# Swapping side chains on a minibinder for a ketosteroid isomerase-like protein

The target is a ketosteroid isomerase-like protein from Rubrobacter radiotolerans.

Target sequence: MNRLDLYGGGRMTEESMRPTPRSAIVAWWQAMQEKDVDAIERMTLDDYISSEGPGGRTLGKHEFMEEARLFLGAAEIEDWSVSGLEVRTHGDVAVCSYVWDEQGSQGSEEFDFGGVATDVLVFEGGRWRHQAHHVSTFG

Its site combines a helical stretch, bearing Glu67, Leu70, Phe71 and Ala74, with strands bearing Glu52, Arg57, Trp100, Glu102, Glu109 and Phe113. An 85-residue minibinder meets it with its second, third and fourth helices.

Starting binder: MRRVLSVRTLLRAMEIAKKRNPGNPAFVEMVEYFERKLREAFPGDEDRPLPPDDPELAAIFSFLIRFFFFFLLREAERNGISLDN

The two are predicted to dock like this:
């Protein structure tokens, strides 16, 4: 627990770390790796959408959560990274663009995937929650 | 030069995947979910060609799970299992 204490004995200008869009992206990937389905549900808004290219498939929150539970039950994400993260904030909305990769196993088979993603986050109730996720995978 | 995927080819790959993971009920549950989705989308049309980037295939599977099955399909071929369209 490391907090910046800019003032001895007095109140700090910022008493807790302000949540950021970056921390929400990192938290989502950590929750996926830890198989924390309840955390993923809390991080996503009720009107969450997930889409994947090519093919244009779009999942609402309920179907996304069902498929996430199935995947996380069957797979181990052993490593992941987010790089090149760009954040554009417009009031309470943040549009995040990044490159991702992940490695792990599913059943007896190993996987190594990478791609690009765009996430839309909404600041609500003191935190950034996920409204949309689009991913395209490198070939 | 590339094999043409079909519903039958994907179902074979899914069966191979389940047989290779007999002690993993979570994996079997996931495979059976997508077997059901595939059969519901293409009833009675198991020889229908499905290119890897087919929009109807993408409408059934999330990208992540689709890549796992294509990876398993390639592994089945490397193990000498015949995969016909």
């Amino acid at each position: 627990m490391n907090r910046l204490d800019l003032y001895g004995g007095g109140r700090m200008t910022e008493e807790s770390m302000r949540p950021t869009p970056r921390s929400a992206i990192v938290a989502w990937w950590q929750a996926m790796q830890e198989k924390d389905v309840d955390a993923i549900e809390r991080m996503t808004l009720d009107d969450y959408i997930s889409s994947e290219g090519p093919g244009g498939r779009t999942l609402g929150k309920h179907e996304f959560m069902e498929e996430a539970r199935l995947f996380l039950g069957a797979a181990e994400i052993e490593d992941w990274s987010v790089s090149g993260l760009e954040v554009r904030t417009h009031g309470d909305v943040a549009v995040c663009s990044y490159v991702w990769d992940e490695q792990g196993s599913q059943g007896s088979e190993e996987f190594d995937f990478g791609g690009v993603a765009t996430d839309v986050l909404v600041f609500e109730g003191g935190r950034w929650r996920h409204q949309a996720h689009h991913v395209s995978t490198f070939g | 030069m590339r094999r043409v995927l079909s519903v039958r080819t994907l179902l074979r790959a899914m069966e191979i995947a389940k047989k290779r993971n007999p002690g993993n009920p979570a994996f079997v549950e996931m495979v059976e979910y997508f077997e059901r989705k595939l059969r519901e989308a293409f009833p009675g049309d198991e020889d229908r060609p499905l290119p890897p980037d087919d929009p109807e295939l993408a409408a059934i599977f999330s990208f992540l799970i689709r890549f796992f099955f294509f990876f398993l399909l390639r592994e089945a071929e490397r193990n000498g299992i015949s995969l016909d369209n």

All structures and binding effects here come from computation, not measurement. Every swap is in the binder, and each variant is compared with its parent, the best design so far.

## Phe27 to Thr, Phe34 to Arg

Could threonine in place of Phe27 and arginine in place of Phe34 boost affinity? No, they likely reduce it greatly, and the parent stays.

In the parent's second helix, Phe27 rests against target Gln106, while Phe34 has no steady partner. The variant cannot be placed reliably on the target. Losing two aromatic rings may unsettle the binder's own packing.

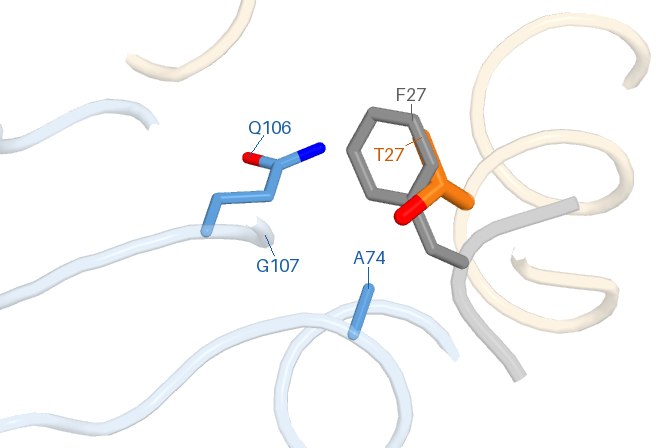
Threonine (orange) in place of Phe27 (gray), with target Ala74, Gln106 and Gly107 (blue). Each close-up shows one of several predicted models, with close polar atoms joined by dashes; a bond that most other predictions lack is treated as absent in the text.

## Ala58 to His, Ile60 to Val, Phe67 to Trp

Is binding diminished with histidine in place of Ala58, valine in place of Ile60 and tryptophan in place of Phe67? No, predicted binding is enhanced, and all three carry forward.

Fourth-helix Phe67 lay against target Phe113; the larger tryptophan reaches target Gln106 and Phe111, while binder Phe70 takes over the old contact. His58 only grazes target Gly55, and Val60 keeps a backbone hydrogen bond to target Arg57. Tryptophan plausibly contributes, but its effect is not isolated.

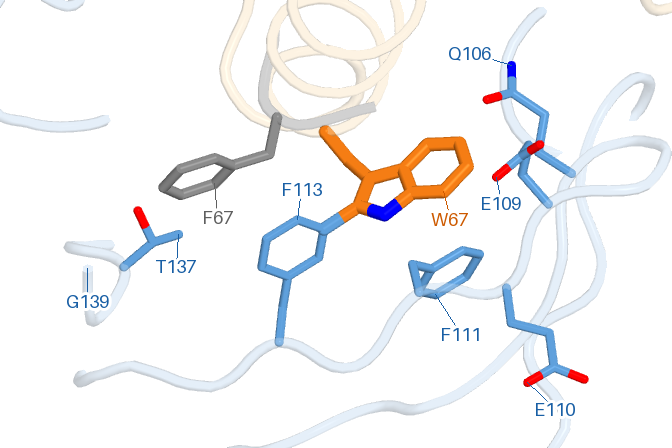
Tryptophan in place of Phe67, with target Gln106, Phe111 and Phe113.

## Met30 to Leu, Phe61 to Gln

Are leucine in place of Met30 and glutamine in place of Phe61 bad news for binding? Yes, it is predicted to weaken, so the parent stays.

Second-helix Leu30 keeps target Leu70 and Ala74 but loses Gln106, and loop residue 61 stops brushing target Arg57. The binder shifts, losing hydrogen bonds to target Arg57 and Glu67. Neither swap can be blamed alone.

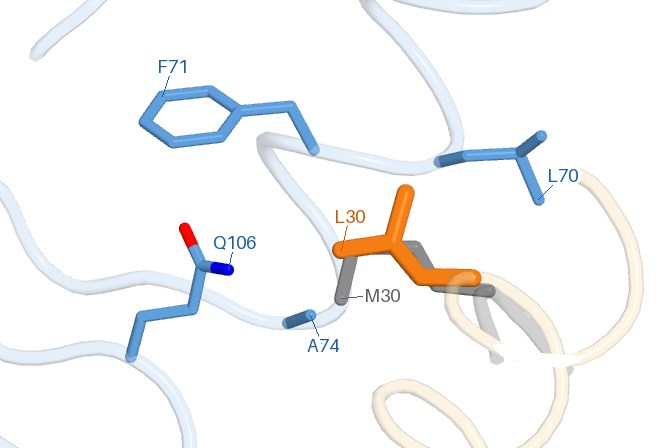
Leucine in place of Met30, with target Leu70, Ala74 and Gln106.

## Lys37 to Arg

Does arginine in place of Lys37 do anything to binding? Not really; it is computed to be about neutral and is not kept.

This second-helix position keeps its salt bridge to target Glu63 and adds one to Glu67. It also nears the target's positive Arg57, which may cancel the gain.

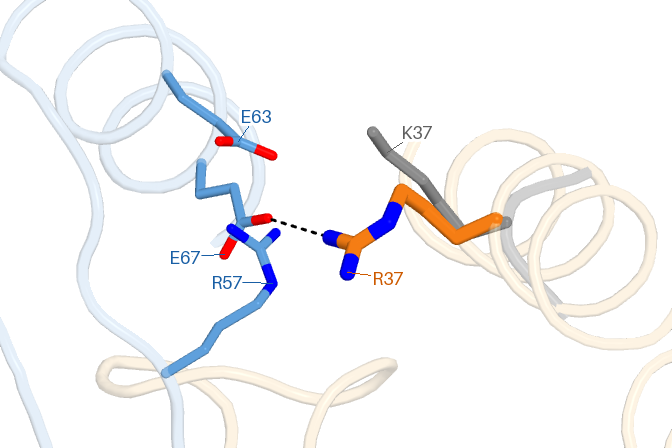
Arginine in place of Lys37, with target Arg57, Glu63 and Glu67.

## Leu64 to Arg

Could arginine in place of Leu64 boost affinity? Yes, it likely does, and it joins the parent.

From the fourth helix, leucine touched target Phe64 and Ala68. Arginine instead lies against target Phe71 and Phe113 and forms a salt bridge with Glu102. A long hydrocarbon stem with a charged tip seems to suit aromatic rings beside an acid.

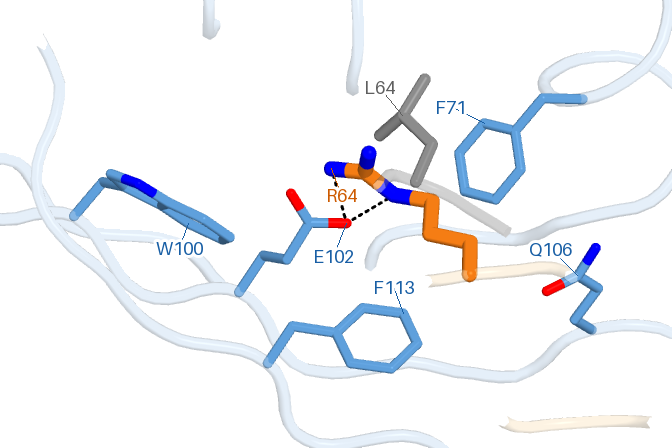
Arginine in place of Leu64, the old binder overlaid on the new pose, with target Phe71, Glu102 and Phe113.

## Phe63 to Met, Arg64 to Lys, Phe71 to Trp

Is binding diminished with methionine in place of Phe63, lysine in place of Arg64 and tryptophan in place of Phe71? Yes, modelled binding is diminished, and none is kept.

Lys64 and Trp71 retain their predecessors' partners, but Met63 loses target Trp100 and Phe113, and binder Ala59 loses its backbone bond to target Arg57. These losses may explain the decline, though the swaps are not tested separately.

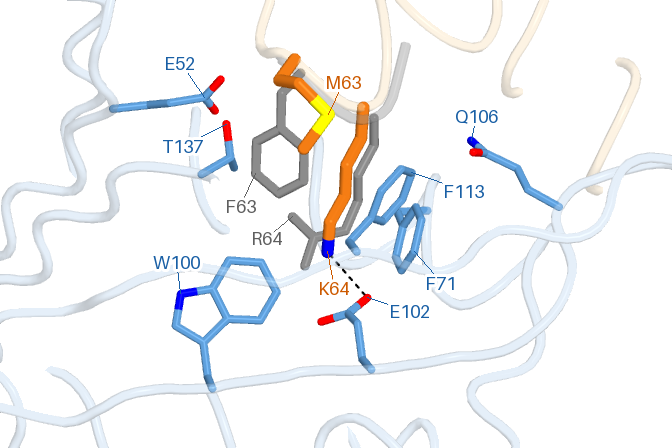
Methionine in place of Phe63 and lysine in place of Arg64, with target Trp100, Glu102 and Phe113.

## Met30 to Leu, Glu32 to Asp, Phe68 to Leu

Are leucine in place of Met30, aspartate in place of Glu32 and leucine in place of Phe68 bad news? No, they are good news for predicted binding, and all carry forward.

Fourth-helix position 68 trades the target's polar Gln106 and Glu109 for its Phe71 and Ala74, plausibly better company for a hydrophobic side chain. Leu30 touches the target only lightly, and Asp32 has no steady contact. Binder Arg36 also gains a salt bridge to target Glu66. The credit belongs to the set.

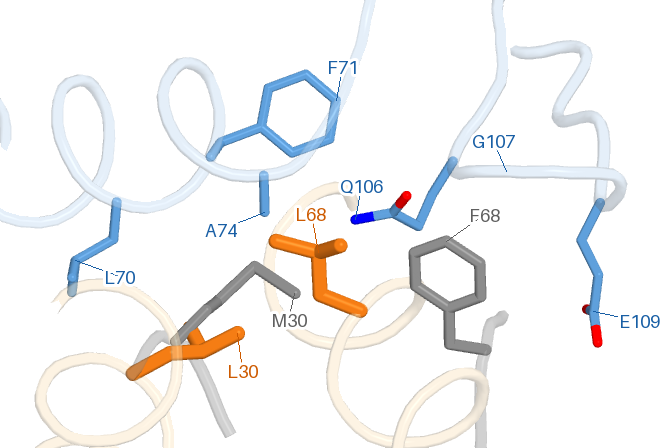
Leucines in place of Met30 and Phe68, with target Leu70, Phe71 and Ala74.

## Ala59 to Ser

Does serine in place of Ala59 affect binding at all? Not really; the prediction is about level, and alanine stays.

Both residues bond to target Arg57 through the third helix's backbone, so the added hydroxyl probably matters little.

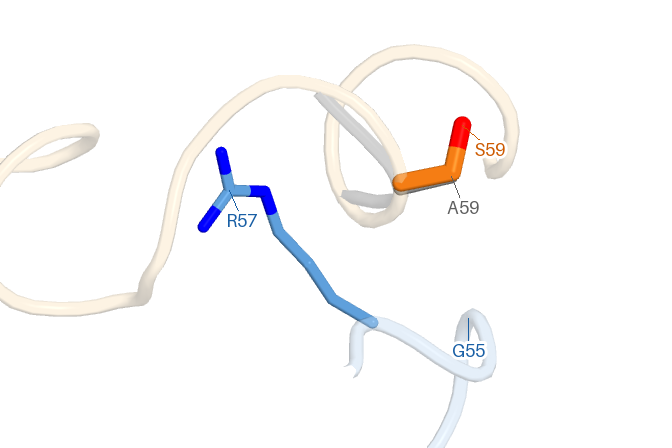
Serine in place of Ala59, with target Gly55 and Arg57.

## Val60 to Gln, Glu75 to Arg

Could glutamine in place of Val60 and arginine in place of Glu75 boost affinity? No, it likely stays level, and neither is kept.

Gln60 preserves the backbone bond to target Arg57. Arg75 removes a negative charge near target Glu109 but finds no steady partner.

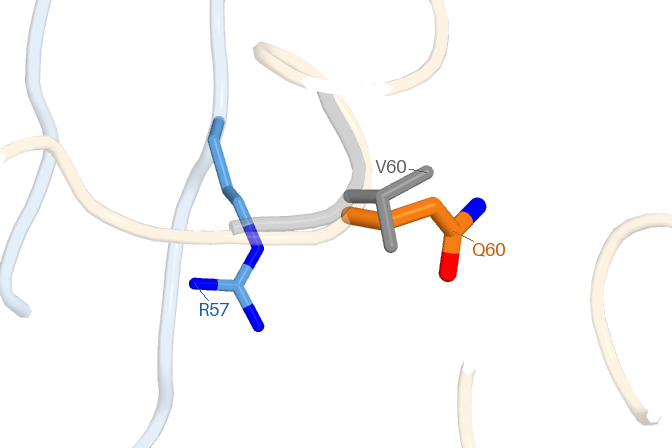
Glutamine in place of Val60, with target Arg57.

## Leu68 to Ala

Is binding diminished with alanine in place of Leu68? Yes, predicted binding falls sharply, so leucine stays.

Alanine gives up target Phe71 and Ala74 and merely brushes Gln106. A methyl group appears too short to cover this hydrophobic patch.

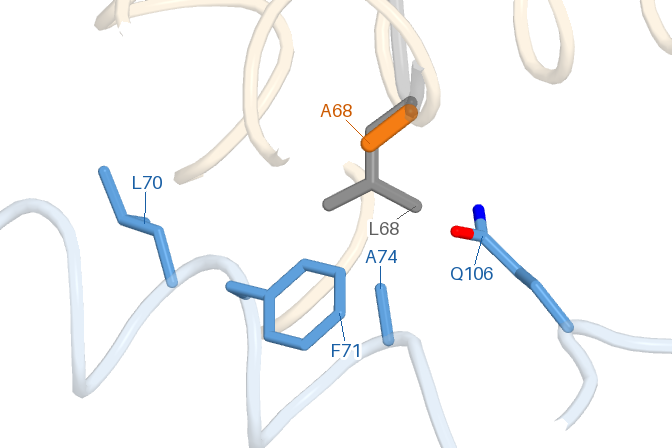
Alanine in place of Leu68, with target Phe71, Ala74 and Gln106.

## Arg64 to Val

Is valine in place of Arg64 bad news for binding? Yes, very bad news in the model, and arginine stays.

Valine touches target Phe64, Ala68 and Phe71 but loses Phe113 and the Glu102 salt bridge. The binder shifts, and its Phe63 leaves target Phe113 and Thr137. Reach and charge both seem valuable here.

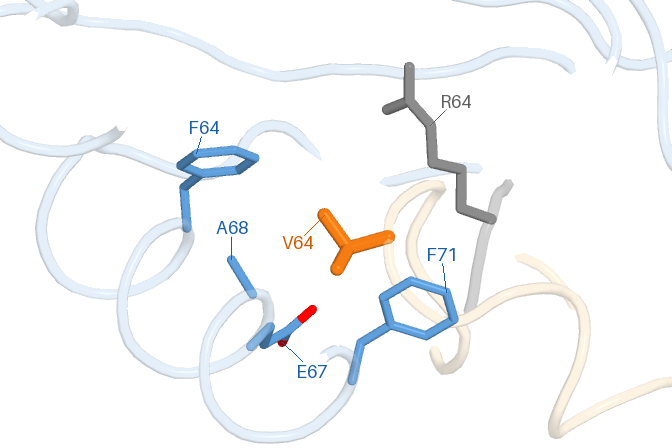
Valine in place of Arg64, the old binder overlaid on the new pose, with target Phe64, Ala68 and Phe71.

## Pro49 to Arg

Does arginine in place of Pro49 do anything to binding? Yes, it strengthens predicted binding and is kept.

Neither loop residue has a steady target contact, so the effect is presumably indirect. Elsewhere, binder Arg20 pairs with target Glu109 and binder Asn21 engages target Gly107 and Ser108, while salt bridges to target Glu66 and Arg69 disappear.

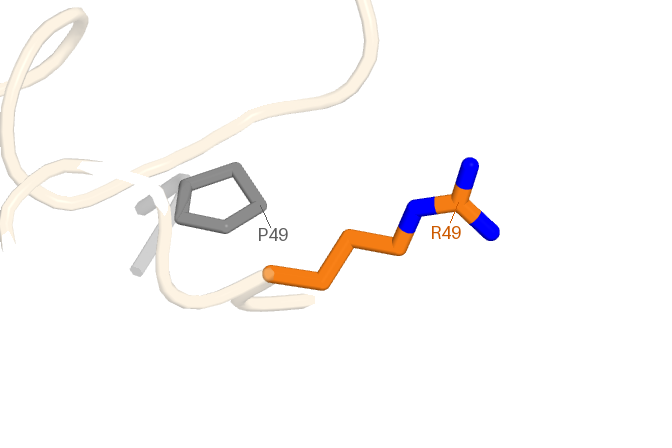
Arginine in place of Pro49, with no target residue close enough to draw.

## Phe63 to Arg

Could arginine in place of Phe63 boost affinity? No, in this parent it likely reduces it greatly, and the variant is dropped.

On the fourth helix, arginine keeps the ring's partners and adds salt bridges to target Glu52 and Glu102. However, the binder shifts, and its Arg20 and Asn21 lose their new contacts. The local contacts do not explain so large a fall.

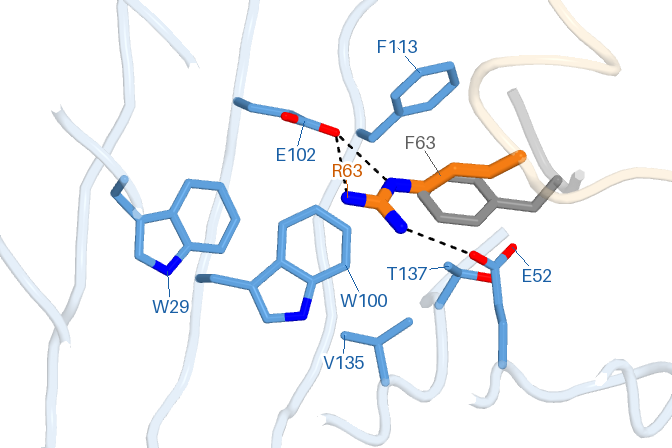
Arginine in place of Phe63, with target Glu52, Trp100, Glu102 and Phe113.

## Phe34 to Leu, Arg39 to Lys, Ile65 to Val

Is binding diminished with leucine in place of Phe34, lysine in place of Arg39 and valine in place of Ile65? Yes, computed binding is much diminished, and the parent stays.

Position 34 loses target Glu67, position 39 still lacks a partner, and position 65 only skims the target. The binder's Arg20 and Asn21 contacts also go. Modest swaps may together disturb how the helices sit.

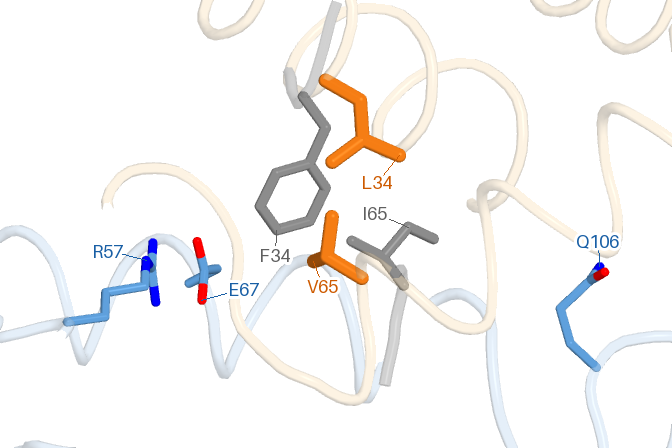
Leucine in place of Phe34 and valine in place of Ile65, with target Arg57, Glu67 and Gln106.

## Ala26 to Gly

Is glycine in place of Ala26 bad news for binding? Yes, it is expected to weaken, so alanine stays.

The contact with target Gly73 vanishes with the methyl group. Flexible glycine may also loosen the second helix.

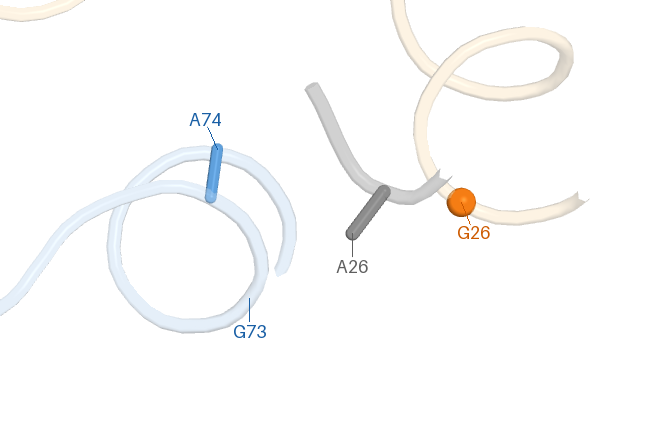
Glycine in place of Ala26, with target Gly73 and Ala74.

## Phe61 to Arg

Does arginine in place of Phe61 affect binding at all? Yes, it greatly weakens predicted binding and is dropped.

Phenylalanine grazes target Glu52 and Arg57; arginine also skims target Pro54 through Gly56 but forms no salt bridge. The binder's Arg20 and Asn21 contacts are lost. The ring may serve mainly to support the binder's own loop.

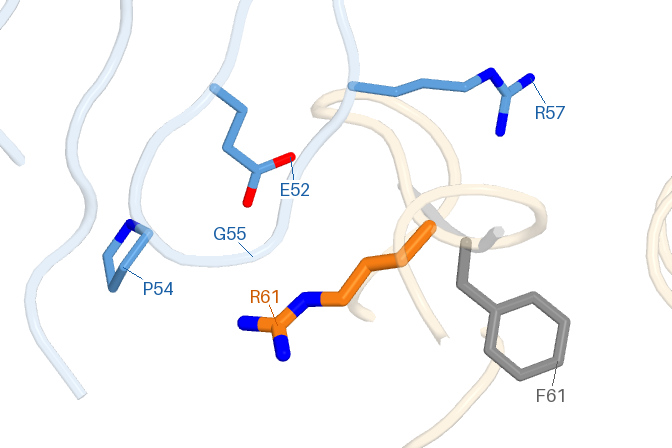
Arginine in place of Phe61, with target Glu52, Pro54, Gly55 and Arg57.

## Glu29 to Ala, Leu30 to Phe, Phe71 to Leu

Could alanine in place of Glu29, phenylalanine in place of Leu30 and leucine in place of Phe71 boost affinity? No, they likely reduce it steeply, and none is kept.

Both second-helix positions loosen on target Leu70, and position 30 loses target Ala74, although Leu71 settles against target Gln106 and Glu109. Poorer helix packing and lost contacts from binder Arg20 and Asn21 may both contribute.

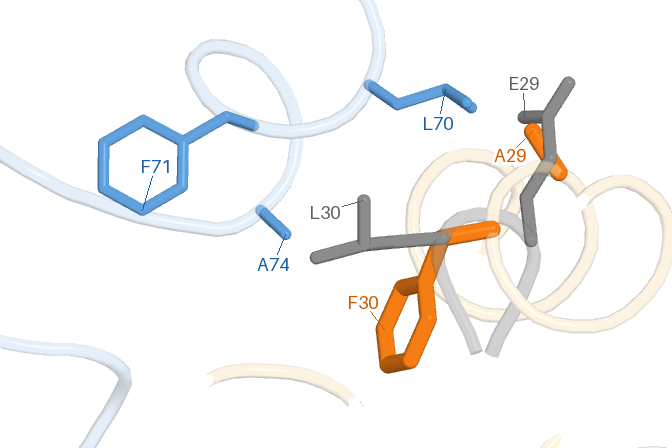
Phenylalanine in place of Leu30 and alanine in place of Glu29, with target Leu70, Phe71 and Ala74.

## Asn21 to His

Is binding diminished with histidine in place of Asn21? Yes, it is predicted to be, so asparagine stays.

From its loop, asparagine nestles against target Gly107 and hydrogen-bonds to Ser108. Histidine keeps neither contact, perhaps because its ring cannot match the amide's geometry.

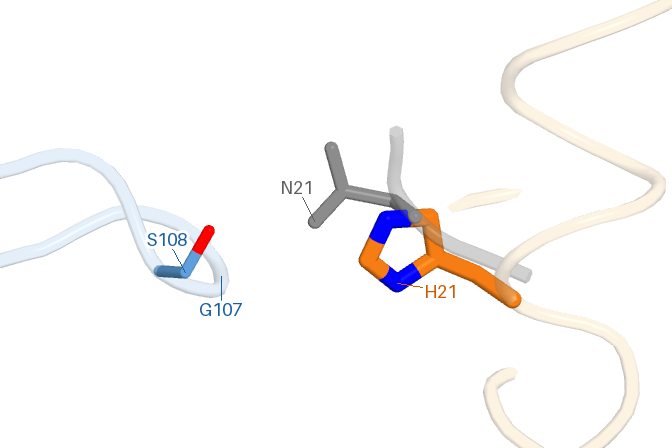
Histidine in place of Asn21, with target Gly107 and Ser108.

## Leu10 to Met, Phe63 to Arg

Are methionine in place of Leu10 and arginine in place of Phe63 bad news? No, together they are good news for predicted binding, and both are kept.

Arg63 retains target Trp100 and Phe113 and again bridges to Glu52 and Glu102. The binder shifts, giving up its Arg20 and Asn21 contacts but regaining salt bridges to target Glu66 and Arg69. Since Arg63 alone fares far worse in the same parent, first-helix Met10 makes the difference despite having no steady target contact. It may adjust internal packing, but the contacts do not show how.

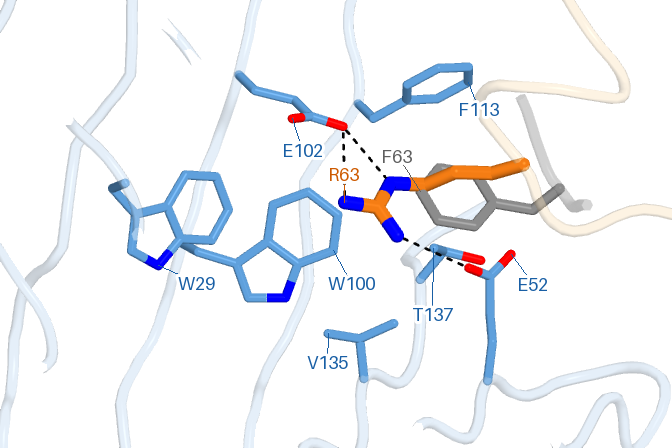
Arginine in place of Phe63, with target Glu52, Trp100, Glu102 and Phe113.

## What this target wants from a binder

That last variant is the best overall, with a confidently modelled interface and far better predicted binding than the start.

Final binder: MRRVLSVRTMLRAMEIAKKRNPGNPAFVELVDYFERKLREAFPGDEDRRLPPDDPELHAVFSRRIRWLFFFLLREAERNGISLDN

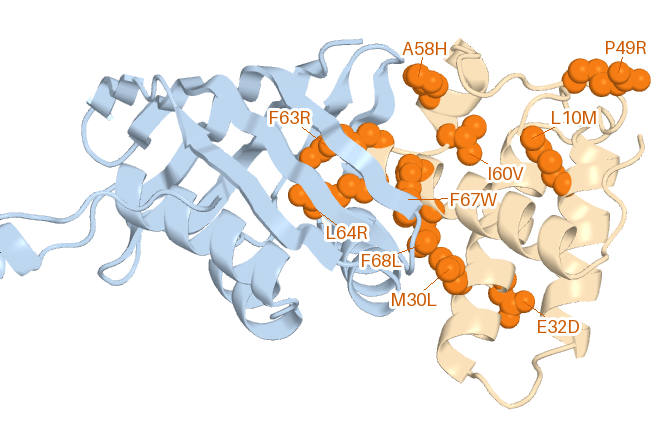
The final complex, with the target pale blue, the binder pale orange and side chains that differ from the start as orange spheres.

The predictions favor a fourth helix that serves both the target's rings and its acids: a long, positive Arg64 reaching target Glu102, and a hydrophobic Leu68 covering target Phe71 and Ala74. Trp67, introduced with other swaps, spreads over target Phe111 and Phe113. Arg63 is favored only alongside Met10.

On the second helix, binder Glu29, Leu30 and Tyr33 cover target Leu70, while binder Arg36 and Lys37 pair with target Glu66 and Glu63. Binder positions 59 and 60 hold target Arg57 through their backbone and tolerate the swaps tried.

The predictions argue against short side chains at binder positions 64 and 68, glycine at 26, histidine at 21 and arginine at 61. Variants replacing binder Phe27 or Phe34 also fare poorly, though neither is changed alone. Extra salt bridges do not by themselves ensure better predicted binding.